An arginine on a strand near the target's C-terminus is the most distinctive residue of this site: in the starting design, it meets two loops and a helix of the binder at once. The target is an arthropod protein of the lipocalin / cytosolic fatty-acid binding family, and its partner is a 71-residue minibinder. All structures and binding outcomes here are computed predictions, not laboratory measurements.

Target sequence: MGNAATPTVEITLEGDTYAMKTITAFKTTEIKFKLGEEFEETTADGRVVKSTVTLDGNKMTHSQVGDKEKKEKDSVLLREFTDTEMLMECKVDDIVSKRVYKRQD

Starting binder sequence: GSSSESLRARITRIIAHAKWTAASRTVVYRKRPRGEGEEEEEEEEEEELEEIEANFDGLDDQEVLARLLRL

The predicted pose of the binder on its target:
Amino acid sequence: MGNAATPTVEITLEGDTYAMKTITAFKTTEIKFKLGEEFEETTADGRVVKSTVTLDGNKMTHSQVGDKEKKEKDSVLLREFTDTEMLMECKVDDIVSKRVYKRQD
Amino acid sequence: GSSSESLRARITRIIAHAKWTAASRTVVYRKRPRGEGEEEEEEEEEEELEEIEANFDGLDDQEVLARLLRL
């Protein structure tokens, strides 16, 4: 693999349940959710957060609310889809990351 | 969900019918409090962004986010 395994995101829909699978050379991770319905997940950094994913047009917002009793931070993953690209933003406090994904096929 | 769901379902099928592969490196920025130290912002009123050296090849978005928490 050239510049390391190129991360890939696959989103599937079965009924009203989405599955978002992220594939790298290291691992494959998957979350399942229904739009607007809160669920718990453990983040890669170990927070147990309450998450909600919403879809407004082509903008998918994945909010992660940290445990206030533990003073854990909130985070947001924003994905905007066009016919050919997914614009990815991750936000925590005053830090933002940006990455562009291209649609394959 | 029924009526508005049909349009959203179509959009979602397009999204979920595709595989999205990273096509750029991940660029990381820190927003700075609005201040007077930055003359470069005069043009687009971009948030005052300071790029951080961060190159996390091969990491998925959740792992990138985990690294952001450590900055």
């Amino acid at each position: 693999m050239g510049n390391a395994a190129t991360p890939t995101v696959e989103i599937t829909l079965e009924g009203d349940t989405y599955a978002m699978k992220t594939i790298t050379a290291f691992k494959t991770t998957e979350i399942k959710f229904k739009l607007g319905e809160e669920f718990e997940e453990t983040t890669a950094d170990g927070r147990v957060v309450k998450s909600t994913v919403t879809l407004d047009g082509n903008k998918m917002t994945h909010s992660q609310v940290g445990d206030k009793e533990k003073k854990e931070k909130d985070s947001v993953l924003l994905r905007e889809f066009t016919d050919t690209e997914m614009l990815m933003e991750c936000k925590v406090d005053d830090i933002v990351s940006k990455r562009v994904y291209k649609r394959q096929d | 969900g029924s009526s508005s769901e049909s349009l959203r379902a179509r959009i979602t099928r397009i999204i979920a019918h595709a595989k999205w592969t990273a096509a750029s490196r991940t660029v990381v920025y820190r927003k700075r409090p609005r201040g007077e130290g930055e003359e470069e912002e005069e043009e687009e009123e971009e948030e005052e962004l300071e790029e951080i050296e961060a190159n996390f090849d091969g990491l998925d978005d959740q792992e990138v986010l985990a690294r952001l928490l450590r900055l």

That arginine is Arg99. The binder's two strands pair with the target's backbone, its first helix rests against target Ile11 and Phe81, and its second helix lies along target Leu77, Met88 and Cys90. Each mutant is made from the best design so far and compared with it, and its changes are carried forward only where stated.

## Mutant 1: positions 21, 27, 47 and 69

Changing threonine 21, valine 27 and leucine 69 to arginine, and glutamate 47 to asparagine, is computed to be favorable. On the second helix, Leu69 only lay against target Asp45, whereas Arg69 forms a salt bridge with it and hydrogen bonds to target Lys73 and Ser75, despite the target's nearby Arg47. Binder Arg21 adds a hydrogen bond to target Gln104, position 27 keeps its backbone pairing, and position 47 makes no lasting contact. The new polar bonds plausibly help, though no change is isolated. All four are carried forward.

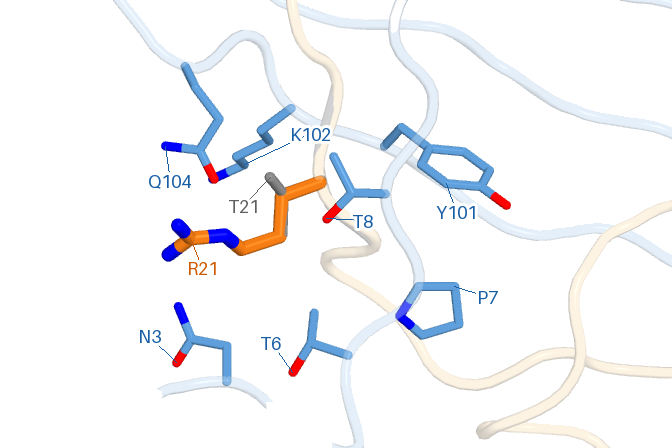
Threonine 21 (gray) to arginine (orange), with target residues including Thr6, Lys102 and Gln104 in blue. In every panel, a dashed line is a polar contact in that particular model; only those that persist from model to model count as bonds in the text.

## Mutant 2: positions 22 and 65

Alanine 22 to histidine with leucine 65 to valine is computed to be unfavorable. On the first strand, His22 keeps the backbone pairing with target Pro7 and also reaches Arg99. On the second helix, the shorter Val65 trades target Ser75 and Val92 for Cys90. Either change could be responsible.

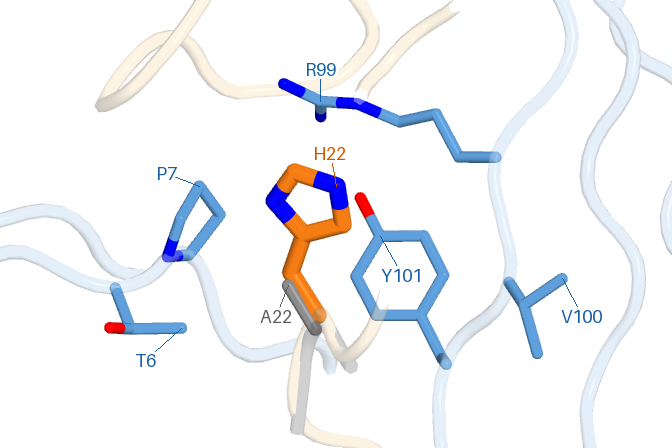
Alanine 22 to histidine, beside target Pro7, Arg99 and Tyr101.

## Mutant 3: positions 22 and 67

Alanine 22 to histidine, now with arginine 67 to glutamine, is computed to be unfavorable. Neither side chain at binder position 67 steadily touches the target, which points to the histidine. Although it gains a hydrogen bond to target Arg99, its ring may be too bulky beside target Pro7 and Tyr101.

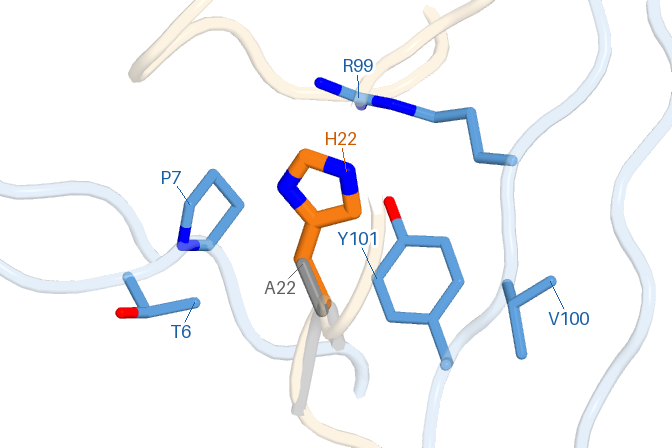
Alanine 22 to histidine, with target Thr6, Pro7 and Arg99.

## Mutant 4: positions 27, 29, 59 and 66

This mutant changes arginine 27 to phenylalanine, tyrosine 29 to histidine, leucine 59 to alanine and alanine 66 to methionine, and is computed to be unfavorable. The backbone bonds survive, but His29 on the second strand loses the tyrosine's packing against target Lys98. Binder Asp61 and Arg69 also lose their salt bridges to target Arg99 and Asp45, so part of the cost may be indirect.

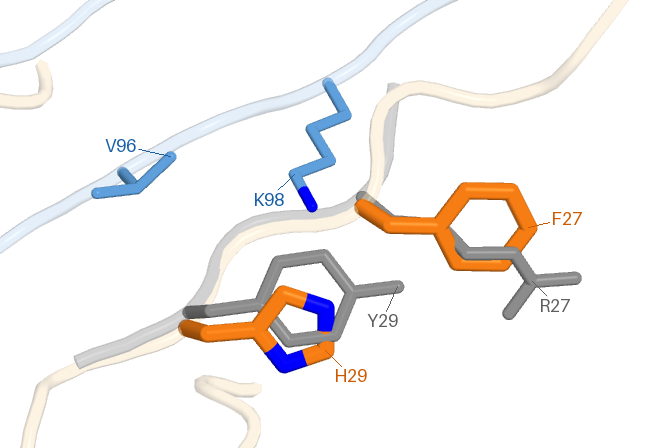
Tyrosine 29 to histidine and arginine 27 to phenylalanine, with target Val96 and Lys98.

## Mutant 5: positions 58 and 60

Glycine 58 to tyrosine with aspartate 60 to serine is computed to be about neutral. Both sit in the loop before the second helix. Tyr58 only grazes the target, as the glycine did, and Ser60 gives up a salt bridge to target Lys27. That bridge appears dispensable, unless new contacts elsewhere offset its loss.

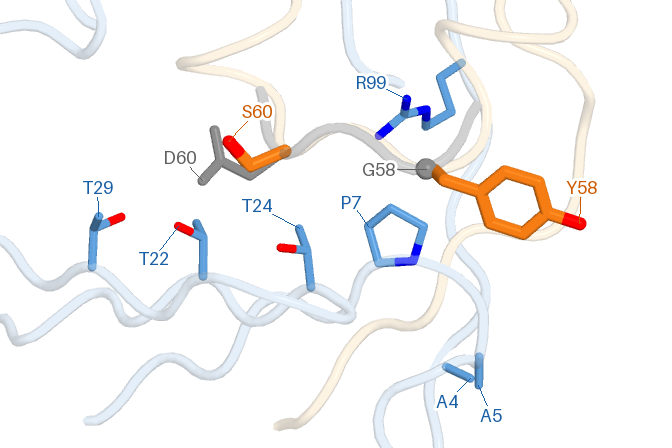
Aspartate 60 to serine and glycine 58 to tyrosine, near target Pro7, Thr22 and Thr24.

## Mutant 6: positions 12, 18, 29 and 61

Together, threonine 12 to alanine, alanine 18 to methionine, tyrosine 29 to tryptophan and aspartate 61 to asparagine are computed to be unfavorable. At the start of the second helix, Asn61 keeps the hydrogen bond to target Tyr101 but loses the salt bridges to Arg79 and Arg99. The missing charge is a likely cause, although binder position 18 also loses its backbone bond to target Ile11.

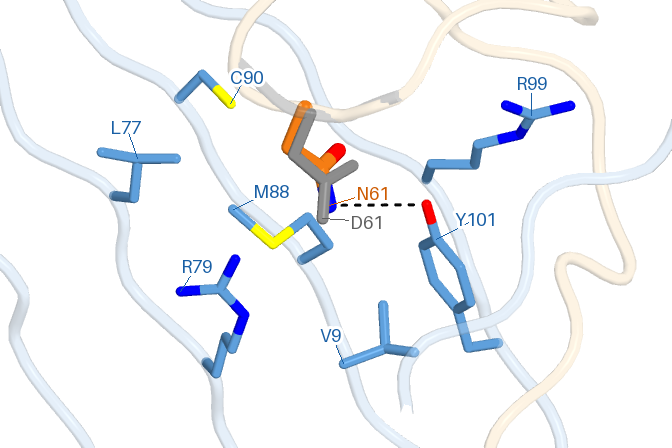
Aspartate 61 to asparagine, among target Arg79, Arg99 and Tyr101.

## Mutant 7: positions 27 and 61

Arginine 27 to glutamate with aspartate 61 to leucine is computed to be strongly unfavorable. Binder Glu27 still pairs with the backbone of target Lys98. The leucine packs against target Met88 and Cys90 but cannot replace the aspartate's bonds to Arg79, Arg99 and Tyr101. Nonpolar packing seems a poor substitute for an acid between two arginines.

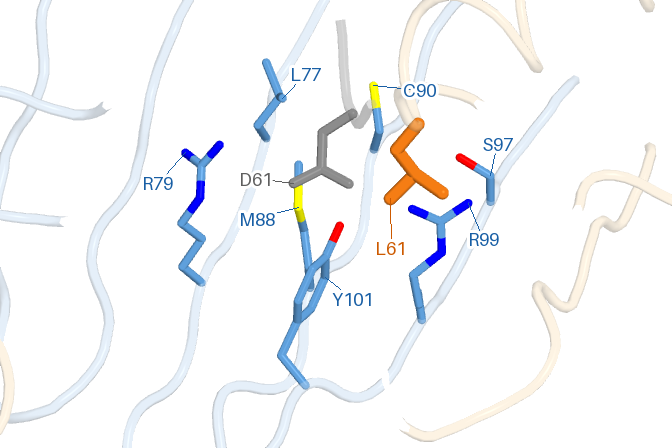
Aspartate 61 to leucine, among target Arg79, Met88, Cys90 and Arg99.

## Mutant 8: positions 20, 21, 31 and 59

The changes are tryptophan 20 to glutamate, arginine 21 to methionine, lysine 31 to aspartate and leucine 59 to alanine, and the result is computed to be strongly unfavorable. The mutant cannot be placed reliably on the target, so its contacts are unknown. On the first strand, Trp20 had filled a broad site including target Val9, Phe81, Met86 and Tyr101. Putting a charge in place of that ring is the leading suspect.

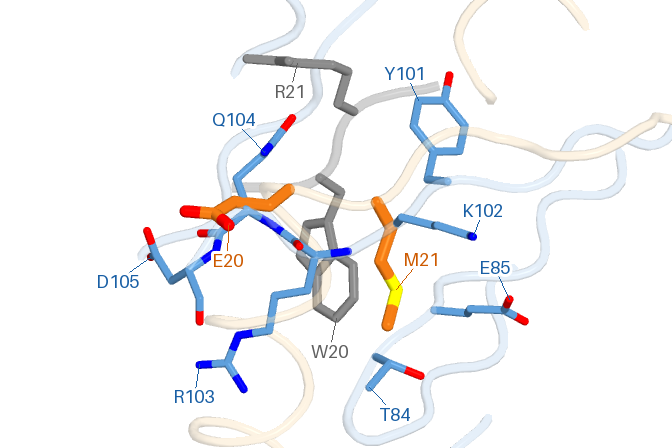
Tryptophan 20 to glutamate and arginine 21 to methionine, laid onto the earlier design's pose beside target Glu85, Tyr101 and Arg103.

## Mutant 9: positions 24, 27, 61 and 69

Changing serine 24 to asparagine, arginine 27 to leucine, and both aspartate 61 and arginine 69 to tyrosine is computed to be strongly unfavorable. The tyrosines find packing partners, but the second helix loses its salt bridges to target Arg79, Arg99 and Asp45. Binder Asn24 also loses the backbone pairing with target Val100. These losses probably compound one another.

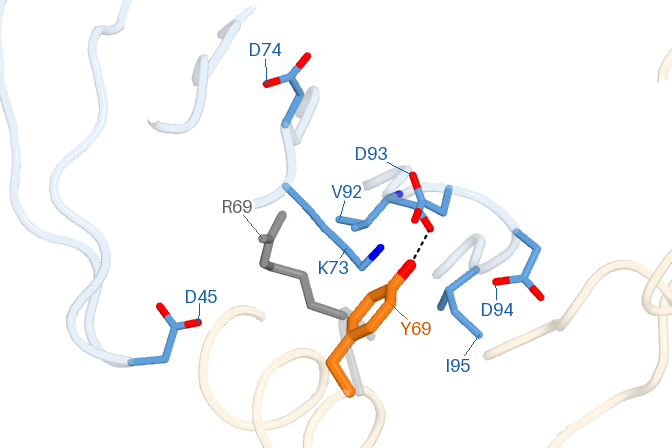
Arginine 69 to tyrosine, near target Asp45, Lys73 and Val92.

## Mutant 10: positions 23 and 59

Alanine 23 to valine with leucine 59 to tyrosine is computed to make little difference. Both loop residues keep their backbone hydrogen bonds, while the valine adds packing against target Val100 and Tyr101, and the tyrosine against target Phe26. The backbone may matter more than the side chain at these positions.

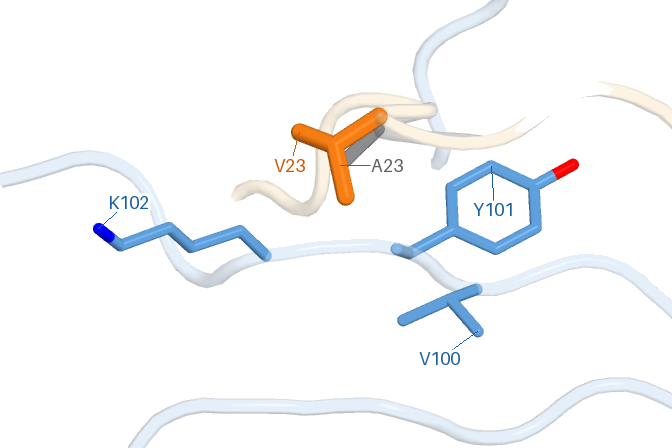
Alanine 23 to valine, beside target Val100, Tyr101 and Lys102.

## Mutant 11: positions 11 and 21

The pairing of isoleucine 11 to arginine with arginine 21 to phenylalanine is computed to be roughly neutral. On the first helix, Arg11 loses contact with target Leu55. Binder Phe21 keeps its strand pairing and exchanges a hydrogen bond to target Gln104 for packing against Thr8, suggesting that either large side chain can serve.

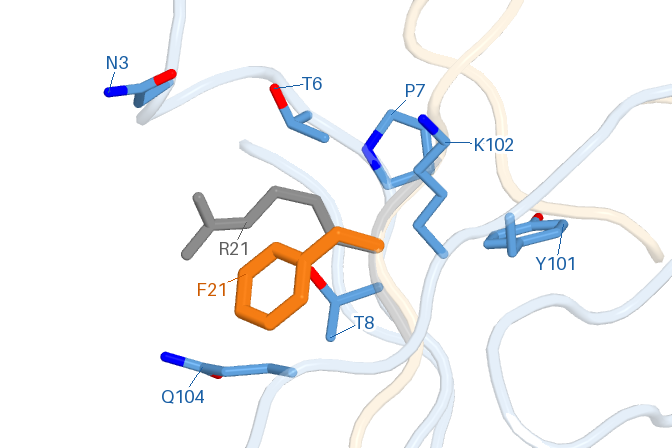
Arginine 21 to phenylalanine, with target Thr6, Thr8 and Gln104.

## Mutant 12: positions 19 and 71

Lysine 19 to leucine with leucine 71 to glutamine is computed to be unfavorable. Just before the first strand, Leu19 still touches target Glu10 but forms no salt bridge. At the binder's end, Gln71 sets a polar amide against target Ile95, where leucine offered a hydrophobic match. The two effects cannot be separated.

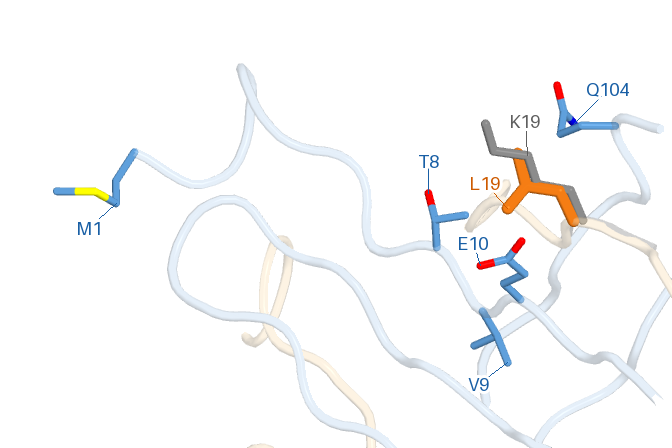
Lysine 19 to leucine, near target Thr8, Glu10 and Gln104.

## Mutant 13: positions 23, 58, 61 and 66

Alanine 23 to glutamine, glycine 58 to tyrosine, aspartate 61 to phenylalanine and alanine 66 to tyrosine are jointly computed to be unfavorable. Binder Phe61 lies against target Leu77, Met88 and Cys90 without the aspartate's polar bonds, and binder Ser24 loses its backbone pairing with target Val100. New packing from binder Tyr58 onto target Ala25 and Phe26 apparently does not compensate.

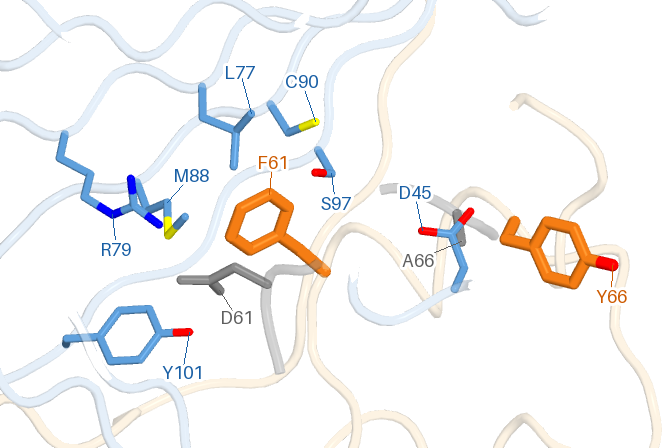
Aspartate 61 to phenylalanine and alanine 66 to tyrosine, with target Asp45, Arg79 and Met88.

## Mutant 14: positions 19, 58, 62 and 65

This mutant changes lysine 19 to arginine, glycine 58 to tyrosine, glutamine 62 to aspartate and leucine 65 to valine, and is computed to be favorable. Binder Arg19 keeps the salt bridge to target Glu10 and adds hydrogen bonds to Gln104 and Asp105. On the second helix, position 62 shifts from target Glu41 and Gln64 to Thr43 and the Ala44 backbone, while Val65 meets target Cys90 and leaves Val92 to binder Leu68. The tyrosine only skims the surface. The new polar bonds may contribute, but no single change can claim the gain. All four are carried forward.

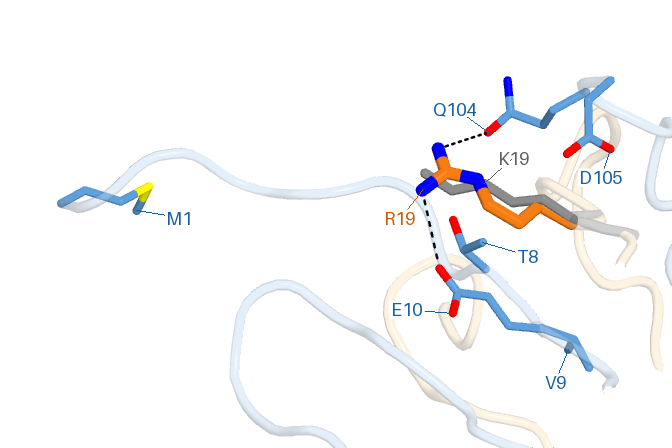
Lysine 19 to arginine, near target Glu10, Gln104 and Asp105.

## Mutant 15: positions 21, 24, 30 and 65

Changing arginine 21 to alanine, serine 24 to leucine, arginine 30 to glutamine and valine 65 to isoleucine is computed to be unfavorable. The alanine no longer reaches target Thr6, the leucine loses the serine's hydrogen bonds to target Val100, and the glutamine drops the salt bridge to target Asp94. These losses seem to outweigh the broader packing of binder Ile65.

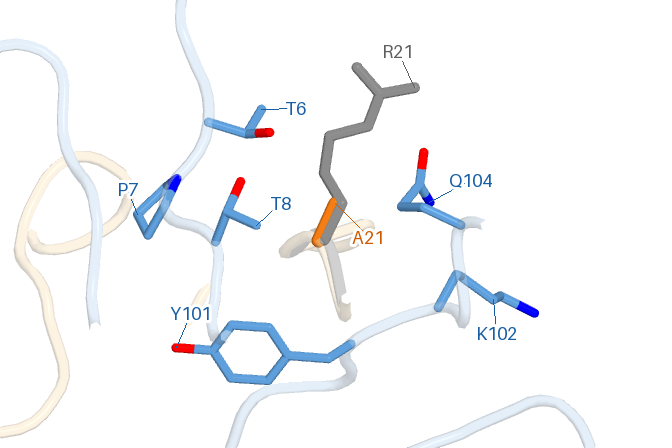
Arginine 21 to alanine, with target Thr6, Lys102 and Gln104.

## Mutant 16: positions 14, 22, 60 and 65

The combination of isoleucine 14 to valine, alanine 22 to valine, aspartate 60 to leucine and valine 65 to isoleucine is computed to be strongly unfavorable. On the first helix, Val14 largely withdraws from target Asp83 and Arg103. Binder Leu60 puts a nonpolar group against target Lys27, and the branched Val22 may crowd the binder's first strand. The contacts do not clearly explain so large a drop.

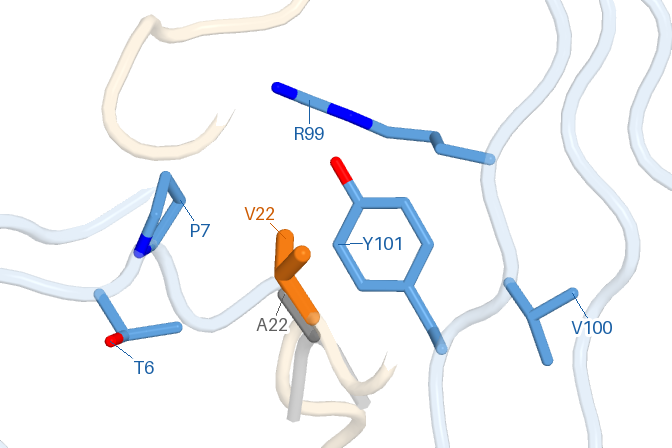
Alanine 22 to valine, beside target Thr6, Pro7 and Tyr101.

## Mutant 17: positions 8, 17, 30 and 61

Arginine 8 to phenylalanine, histidine 17 to tryptophan, arginine 30 to histidine and aspartate 61 to phenylalanine are together computed to be strongly unfavorable. Binder Phe8 gains packing against target Leu35 and Leu55, and the tryptophan preserves its loop's hydrogen bonds. However, binder positions 30 and 61 lose their salt bridges to target Asp94, Arg79 and Arg99, which probably dominates.

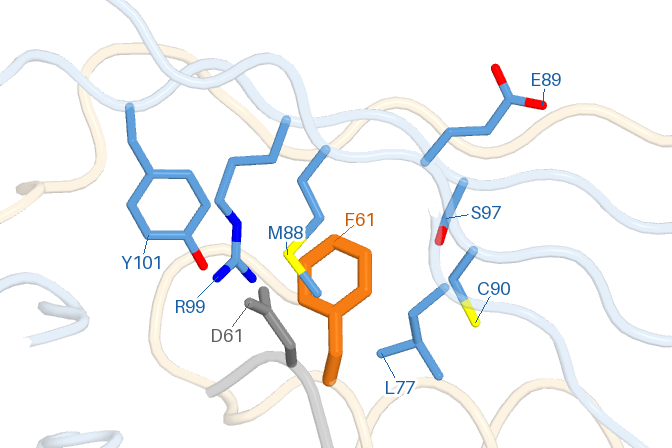
Aspartate 61 to phenylalanine, among target Leu77, Met88, Cys90 and Arg99.

## Mutant 18: positions 20, 26, 28 and 69

With tryptophan 20 to leucine, threonine 26 to asparagine, valine 28 to glutamine and arginine 69 to glutamate, the result is computed to be strongly unfavorable. Binder Leu20 no longer packs against target Val9, Ile11, Phe81 or Glu85, suggesting that this site needs size as well as hydrophobicity. Binder Glu69 bridges to target Arg47 instead of Asp45, which may also cost something. New hydrogen bonds from the two amides to target Ser97 do not rescue the mutant.

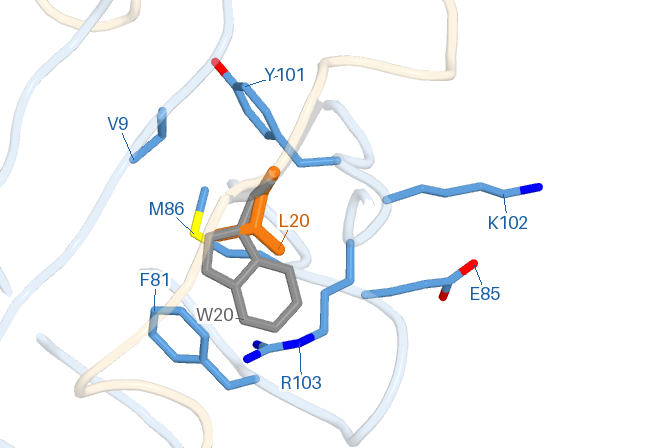
Tryptophan 20 to leucine, among target Val9, Phe81, Met86 and Tyr101.

## Mutant 19: positions 19 and 60

Arginine 19 to proline with aspartate 60 to serine is computed to be favorable. The salt bridges to target Glu10 and Lys27 from these positions disappear, though the proline keeps the backbone bond to target Gln104. Nearby, binder His17 and Ala18 settle against target Arg103. The contacts offer no clear explanation, but proline may stiffen the loop leading into the first strand. Both changes are kept.

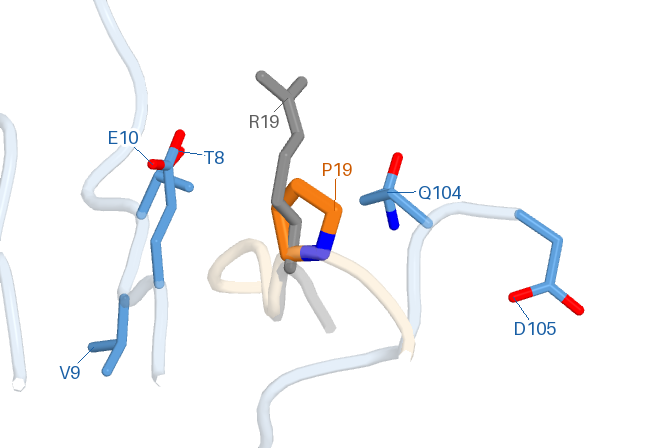
Arginine 19 to proline, near target Glu10 and Gln104.

## What the target wants from a binder

Mutant 19 is the best design overall. It combines the changes of mutants 1, 14 and 19, has a confidently predicted interface, and is computed to be far more favorable than the start.

Final binder sequence: GSSSESLRARITRIIAHAPWRAASRTRVYRKRPRGEGEEEEEEEEENELEEIEANFDYLSDDEVVARLRRL

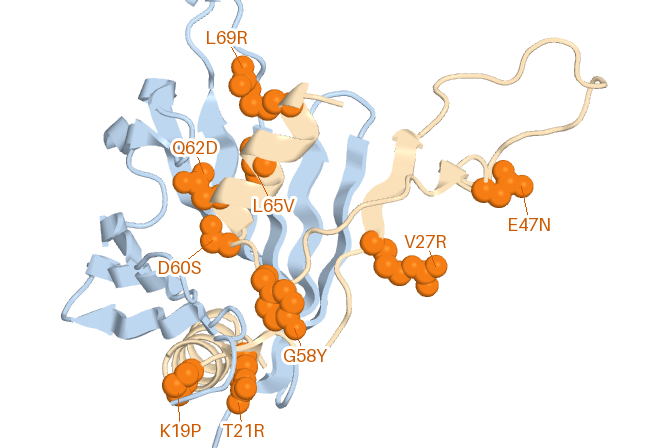
The final complex, with the target pale blue, the binder pale orange and side chains that differ from the start as orange spheres.

The predictions favor a binder that pairs two strands with the target's backbone and keeps two apparent anchors. One is a large aromatic, Trp20, against target Val9, Phe81, Met86 and Tyr101. The other is a small acid, Asp61, between target Arg79 and Arg99. Every mutant replacing either fares worse, although always alongside other changes.

Around these anchors, the predictions favor a small alanine at binder position 22, serine at 24 to bond with target Val100, and arginines at 30 and 69 facing target Asp94 and Asp45. Aliphatic side chains at binder positions 65, 68 and 71 cover target Leu77, Cys90 and Ile95. Binder positions 19, 21, 23 and 58 to 60 accept some variety, and the salt bridges from 19 and 60 appear optional. The predictions argue against enlarging position 22, shrinking Trp20, or trading the charges at 30, 61 and 69 for extra nonpolar contact.